The target is a GIY-YIG domain-containing protein from the Patescibacteria group. Its site is an exposed β-strand flanked by helices and loops, with aromatic and aliphatic side chains lying among several charged ones. The binder is a 94-residue minibinder. All structures and effects described here are computed predictions, and none has been checked by experiment.

Target sequence: MKFYYVYLLYNPKKNFIYIGYSENLKQRVQEHDKGKVKSTKFYTPLKLIFYEAYPTRSDAQRREKYLKSNKGRTTLMTMMKDFFEKG

Starting binder: MALSDEALDKFLKDIFKLANKAKKVEIEIKKVRSEDGEEYTAIEIKFFDDKGKLVAYFLSLIGEDGTVVKVQVFGPDIDLDLADLIKEKLEEIQ

This is the structural model for those sequences.
């Protein structure tokens, strides 16, 4: 069964969060780690701290859009508060 | 889905061995109902360190036909090879 992924990368030192979508999560994370992704290349090293897998593309893309919203971001921060540094 | 105590114990030991950093593993299996009225089985696995802090979380949401409809994972630095092995072990108890 094919899965569609939404994921979160985190650099605690730079206080940077990136939310993305991929159909091949392992390959996409490796691209980020190698500095091949324009939006994140200046924020390496990145840690994968969250992902979700869905059996349909539409569900994953809808979830990505939600998690990029203000409400979605608050949900992530609450759910994973022990993994984020607080000022 | 009914799990024997033996199957669950073996599963937990396998998961703990794979997740080298954990001191405690909790598993919960419960039925949840979606907004459309469909019932799903949620298998939730939590890993804790020796201070009682959550260091890894895995959730699998399974439809009545046994298909996985959602997986959610978080942790301080997710190892995707480890996550695949955990998925394999979850499939073995289905």

The binder's fourth strand and the following loop form backbone hydrogen bonds with target Leu48, Ile49, Tyr51 and Ala53. Its second helix lies against target Leu25, Lys26 and Tyr51.

Trial 1 makes two swaps in the binder, V71F and D81N. Val71, on the fourth strand, forms a backbone hydrogen bond with target Ala53, and Asp81, on the second helix, forms a salt bridge with target Lys26. The pair is predicted to improve binding and is carried forward. Phe71 keeps the backbone bond and adds packing against target Tyr51, while Asn81 hydrogen-bonds to Lys26. The added aromatic contact is a plausible source of the gain, although this trial cannot separate the swaps.

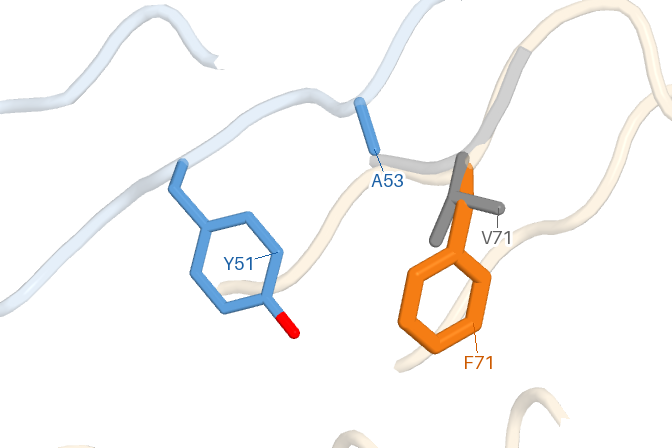
V71F is shown beside target Tyr51 and Ala53, with the old side chain in gray, the new one in orange and target residues in blue. In every panel, a dashed line is a polar contact in that particular model; only those that persist from model to model count as bonds in the text.

Trial 2 combines D77E and K87E. Asp77, in the loop, rests against target Lys47, and Lys87, in the helix, against target Phe3. Predicted binding is essentially unchanged, and the pair is not kept. Glu77 only grazes target Lys47 and Leu48, and Glu87 hydrogen-bonds to target Tyr51. Binder Lys70 loses its salt bridge to target Glu52, so gains and losses may cancel.

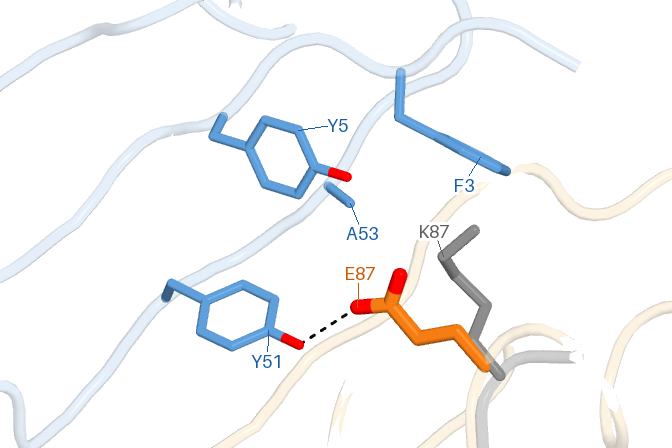
K87E is shown with target Phe3, Tyr5, Tyr51 and Ala53.

Trial 3 introduces F71T and F74H. Phe71 lies against target Tyr51, while Phe74 sits among target Phe50, Met79, Met80 and Phe83. Together the swaps are predicted to destabilize the complex. Thr71 retains only the backbone bond, and His74 loses Met79 and Phe83. Smaller, more polar side chains probably cover these hydrophobic surfaces less well, though the share of each is unknown.

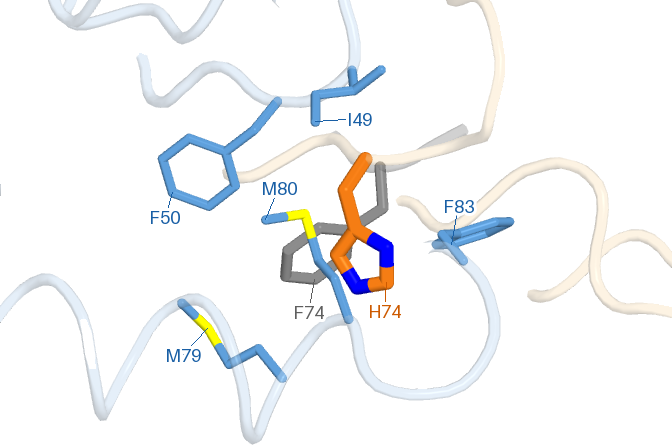
F74H is shown with target Phe50, Met79, Met80 and Phe83.

Trial 4 pairs I78E with A83I. Loop residue Ile78 bonds through its backbone to target Leu48 and packs along the target strand from Leu48 to Tyr51; helix residue Ala83 also touches Tyr51. The variant is predicted to impair binding severely. It cannot be placed reliably on the target, so its contacts are unknown. A charge on a hydrophobic surface, crowding near Tyr51, or both could be responsible.

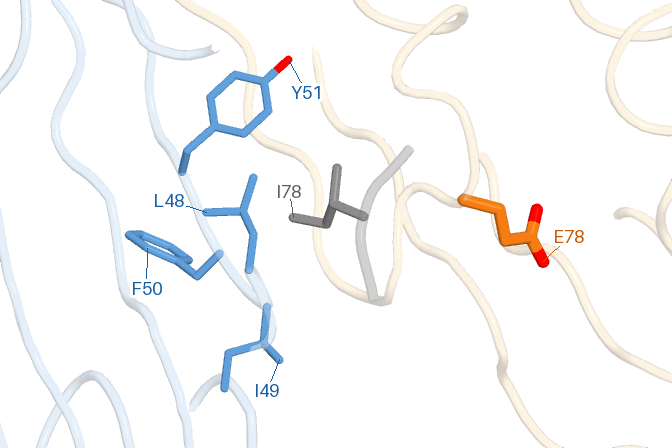
I78E is shown with target Leu48, Ile49, Phe50 and Tyr51, with the variant laid onto the earlier design's pose.

Trial 5 makes D77A and K87A, replacing the side chains that meet target Lys47 and Phe3. A large destabilization of the complex is predicted. Ala77 merely brushes target Leu48, Ala87 has no lasting target contact, and binder Thr67, Lys70 and Gln72 each lose some packing. Alanine may be too short at one or both positions.

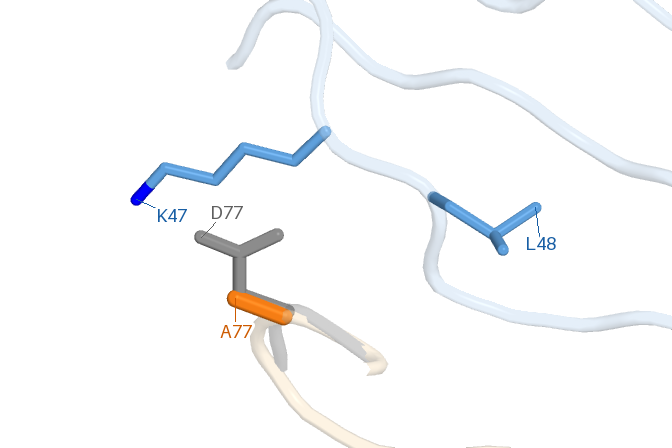
D77A is shown with target Lys47 and Leu48.

Trial 6 tests K70P on the fourth strand. Lys70 packs against target Glu52 and Tyr54 and forms a salt bridge with Glu52, but lies near the like charge of target Arg63. The swap is predicted to impair binding strongly. Pro70 contacts target Phe3 and Ala53 instead, while binder Val68 loses Phe3 and binder Phe71 loses target Tyr51. Proline restricts the backbone and lacks an amide hydrogen, so it probably distorts the strand.

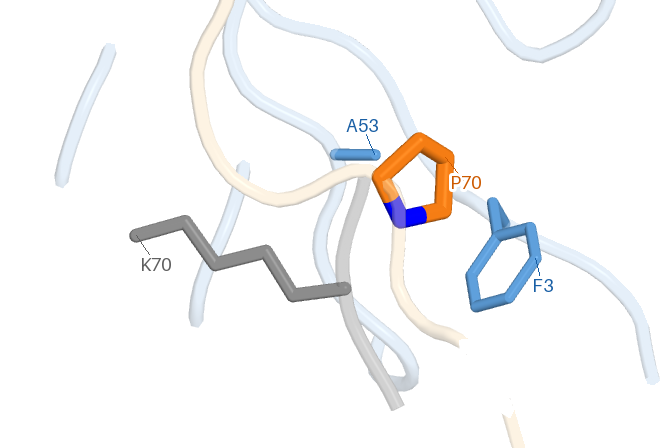
K70P is shown with target Phe3 and Ala53, with the old binder laid onto the new pose.

Trial 7 applies D77E alone, where Asp77 contacts target Lys47. This swap is predicted to stabilize the complex, and it joins V71F and D81N in the best design so far. Glu77 touches target Lys47 and Leu48 only lightly, so the contacts do not explain the gain. Comparison with trial 2 suggests that K87E cancels the benefit there.

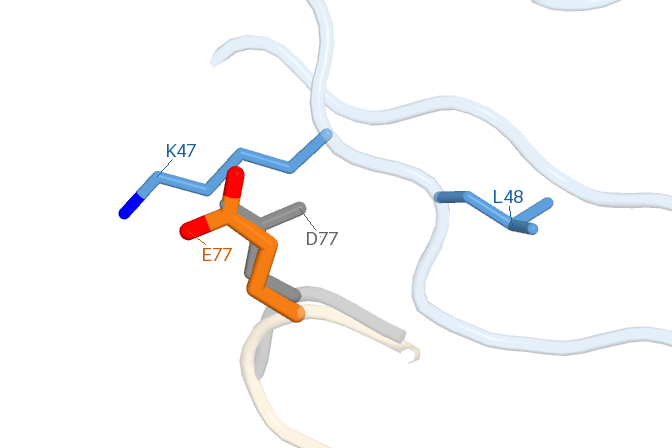
D77E is shown with target Lys47 and Leu48.

Trial 8 alters the second helix with L80A and E91L. Leu80 sits among target Leu25, Lys26, Leu48 and Tyr51, whereas Glu91 just grazes target Phe3. The pair is predicted to destabilize the complex greatly. Ala80 keeps only Lys26, Leu91 brushes target Met1, and binder Ile78 loses Tyr51. Removing leucine's hydrophobic bulk is the likelier cause, but it is not tested alone.

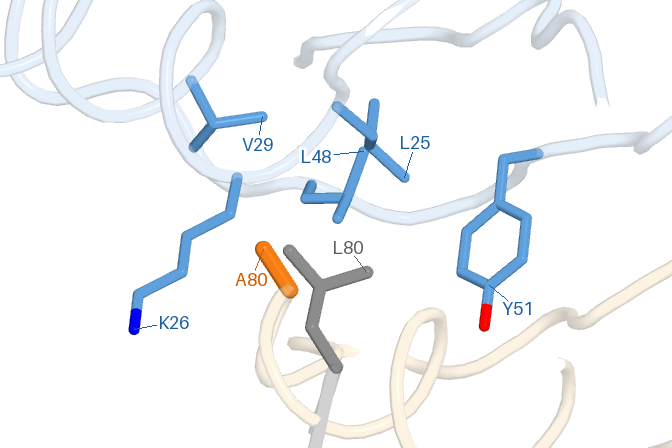
L80A is shown with target Leu25, Lys26, Val29, Leu48 and Tyr51.

Trial 9 makes E77D and I78L in the loop, where Glu77 lightly touches target Lys47 and Leu48, and Ile78 lies along the target strand. Binding is predicted to be strongly impaired. Asp77 rests on Lys47 again and Leu78 keeps all of isoleucine's partners, while binder Lys70 loses packing against target Glu52. Reversing trial 7 presumably explains part of the loss, and the remainder may reflect a better fit of isoleucine's β-branched shape.

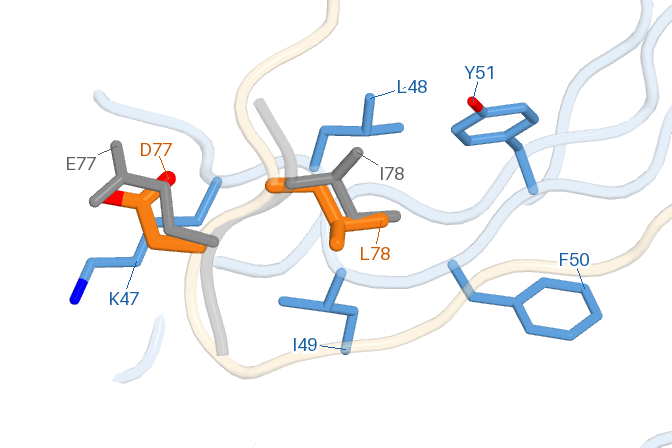
I78L and E77D are shown with target Lys47 through Tyr51.

Trial 10 tests F71V, returning the residue that lies against target Tyr51 to its starting identity. The swap is predicted to destabilize the complex markedly. Val71 keeps the backbone bond to target Ala53 but loses Tyr51, and a salt bridge gained between binder Asp84 and target Lys26 does not compensate. This isolates the value of Phe71 and supports aromatic packing as the explanation for trial 1.

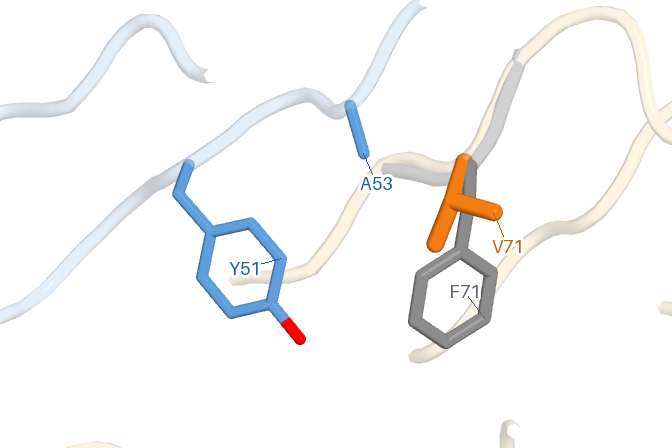
F71V is shown with target Tyr51 and Ala53.

Trial 11 combines T67D and F74P. Loop residue Thr67 touches target Met1, and Phe74 occupies the hydrophobic patch around target Phe50. The prediction is a severe impairment of binding, with no dependable placement of the binder. Proline would both disturb the pairing strand and remove a large side chain from the patch, although Asp67 may also contribute.

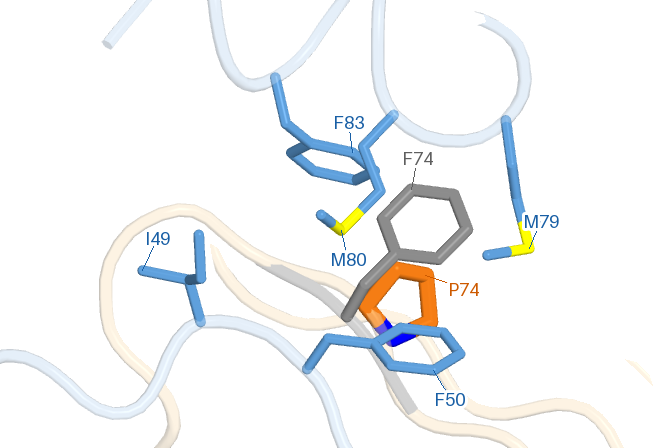
F74P is shown with target Phe50, Met79, Met80 and Phe83.

Trial 12 introduces K70L and F74M. Lys70 meets target Glu52 and Tyr54 near Arg63, and Phe74 meets target Phe50, Met79, Met80 and Phe83. The swaps are predicted to improve binding, and both enter the best design so far. Leu70 and Met74 keep the same packing partners, and binder Asp84 gains a salt bridge to target Lys26. Leucine gives up the salt bridge to Glu52 but may relieve repulsion from Arg63, and flexible methionine may fit its patch more closely. Neither swap can be credited alone.

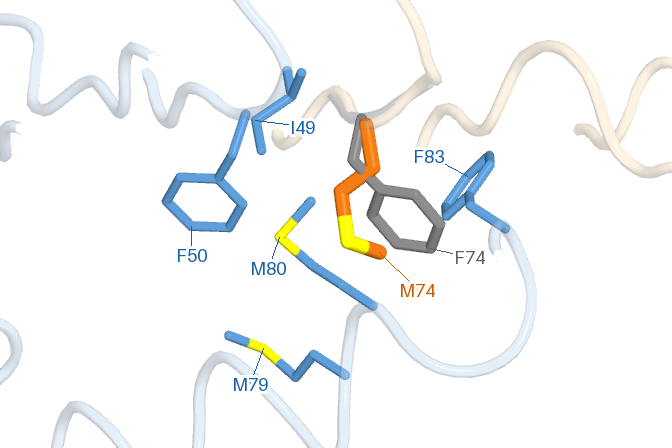
F74M is shown with target Phe50, Met79, Met80 and Phe83.

Trial 13 pairs L54E with V73I. Binder Leu54, in a loop, contacts target Phe83, while Val73 packs against target Tyr51 and bonds to its backbone. The complex is predicted to be greatly destabilized. Both new residues keep the same partners, so the contacts offer no explanation. A carboxylate beside Phe83 or extra bulk between the paired strands might be unfavorable.

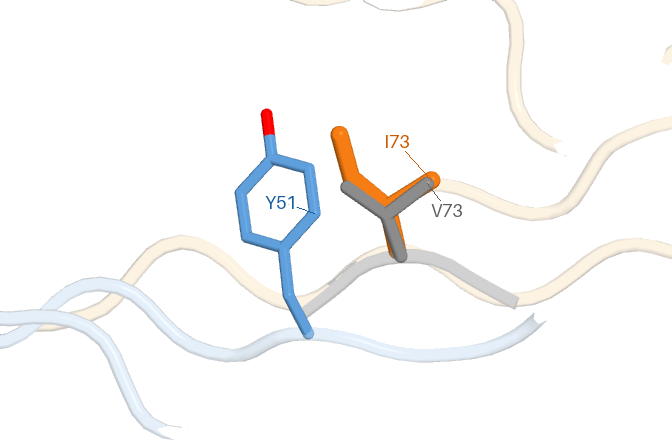
V73I is shown with target Tyr51.

Trial 14 tests L70D, where Leu70 lies against target Glu52 and Tyr54. The swap is predicted to impair binding sharply. Asp70 makes only glancing contact with target Ala53 and Tyr54. The likely costs are lost packing and a negative charge placed near Glu52.

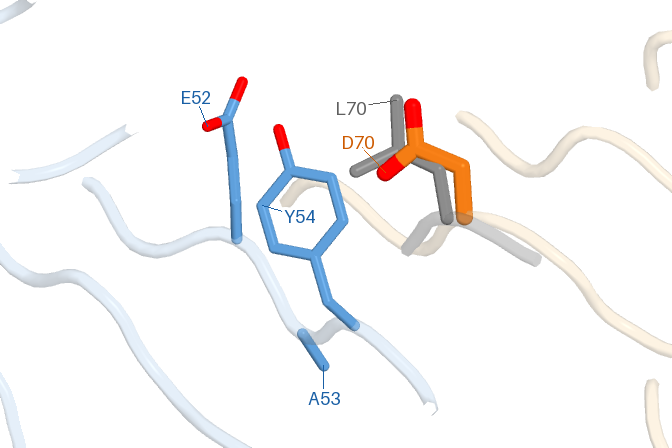
L70D is shown with target Glu52, Ala53 and Tyr54.

Trial 15 makes L70Y, replacing the same leucine beside target Glu52 and Tyr54. It is predicted to destabilize the complex, though less than aspartate does. Tyr70 retains both partners and adds a hydrogen bond to Glu52, so the contacts alone do not account for the loss. The rigid ring may fit less well than leucine, and the new bond may not repay the cost of displacing water.

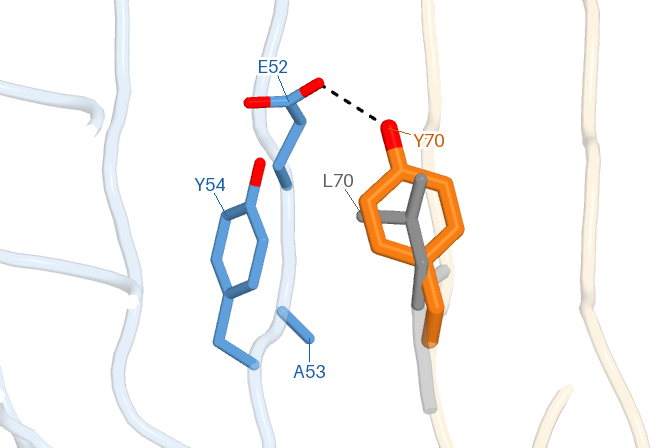
L70Y is shown with target Glu52, Ala53 and Tyr54.

Trial 16 applies V68M to a loop residue that rests on target Phe3. No appreciable change in binding is predicted, and valine stays. Met68 also contacts Phe3 and finds no new partner, which suggests that extra length offers little here.

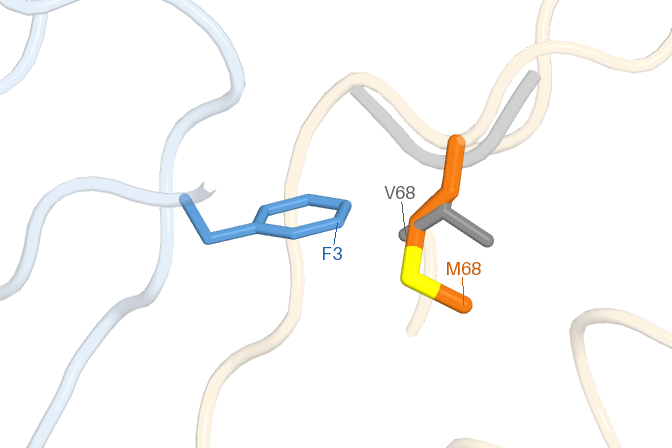
V68M is shown with target Phe3.

Trial 17 reverses a charge on the second helix with E91K, where Glu91 has only slight contact with target Phe3. The swap is predicted to impair binding. Lys91 makes no persistent target contact, and the salt bridge from binder Asp84 to target Lys26 disappears. The effect may be indirect, through altered charge balance or a shift of the helix.

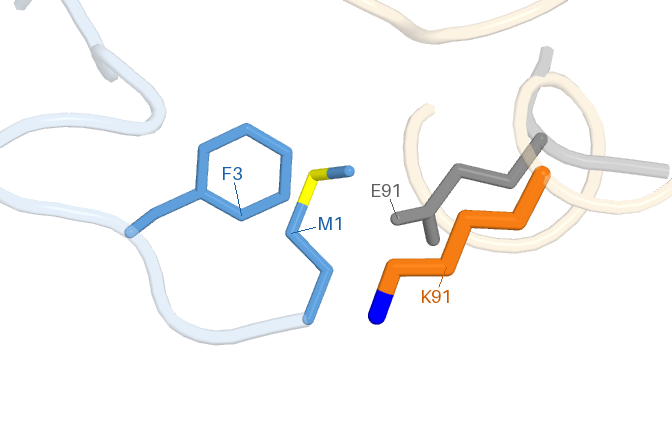
E91K is shown with target Met1 and Phe3.

The best design overall comes from trial 12 and carries K70L, V71F, F74M, D77E and D81N. It is predicted to bind far better than the starting design, and its interface is modelled with confidence.

Final binder: MALSDEALDKFLKDIFKLANKAKKVEIEIKKVRSEDGEEYTAIEIKFFDDKGKLVAYFLSLIGEDGTVVLFQVMGPEIDLNLADLIKEKLEEIQ

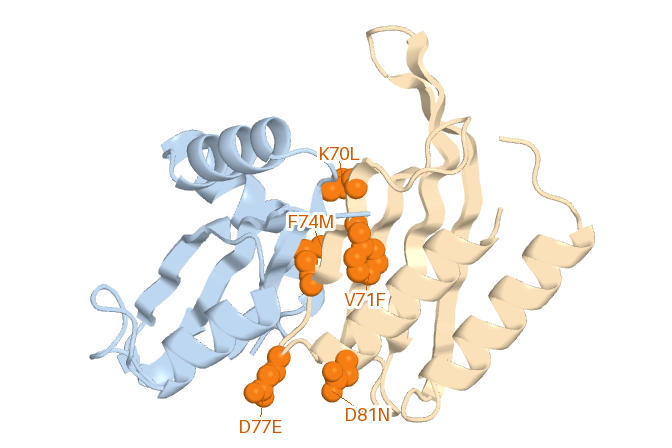
The whole final complex is shown with the target in pale blue, the binder in pale orange and the side chains that differ from the start as orange spheres.

Against this target, the predictions favor a binder that pairs with the exposed strand through the backbones of positions 71, 73, 75 and 78 and covers the neighboring surfaces with hydrophobic side chains. The clearest preferences come from single swaps: phenylalanine over valine at binder position 71, against target Tyr51; leucine over aspartate or tyrosine at 70, against target Glu52 and Tyr54; and glutamate over aspartate at 77, near target Lys47. Paired swaps point less directly to methionine or phenylalanine at 74 for the patch around target Phe50, isoleucine at 78 along the strand, and leucine at 80 beside target Leu25 and Leu48. Binder Asn81 and Asp84 supply polar partners for target Lys26, and position 68 accepts valine or methionine.

The predictions disfavor proline in the pairing strand, small or polar replacements at the hydrophobic contacts, and charge reversal at binder positions 87 and 91. Variants containing I78L or V73I also fare poorly, each alongside a second swap, so the favored choice is to keep Ile78 and Val73 even over close chemical relatives.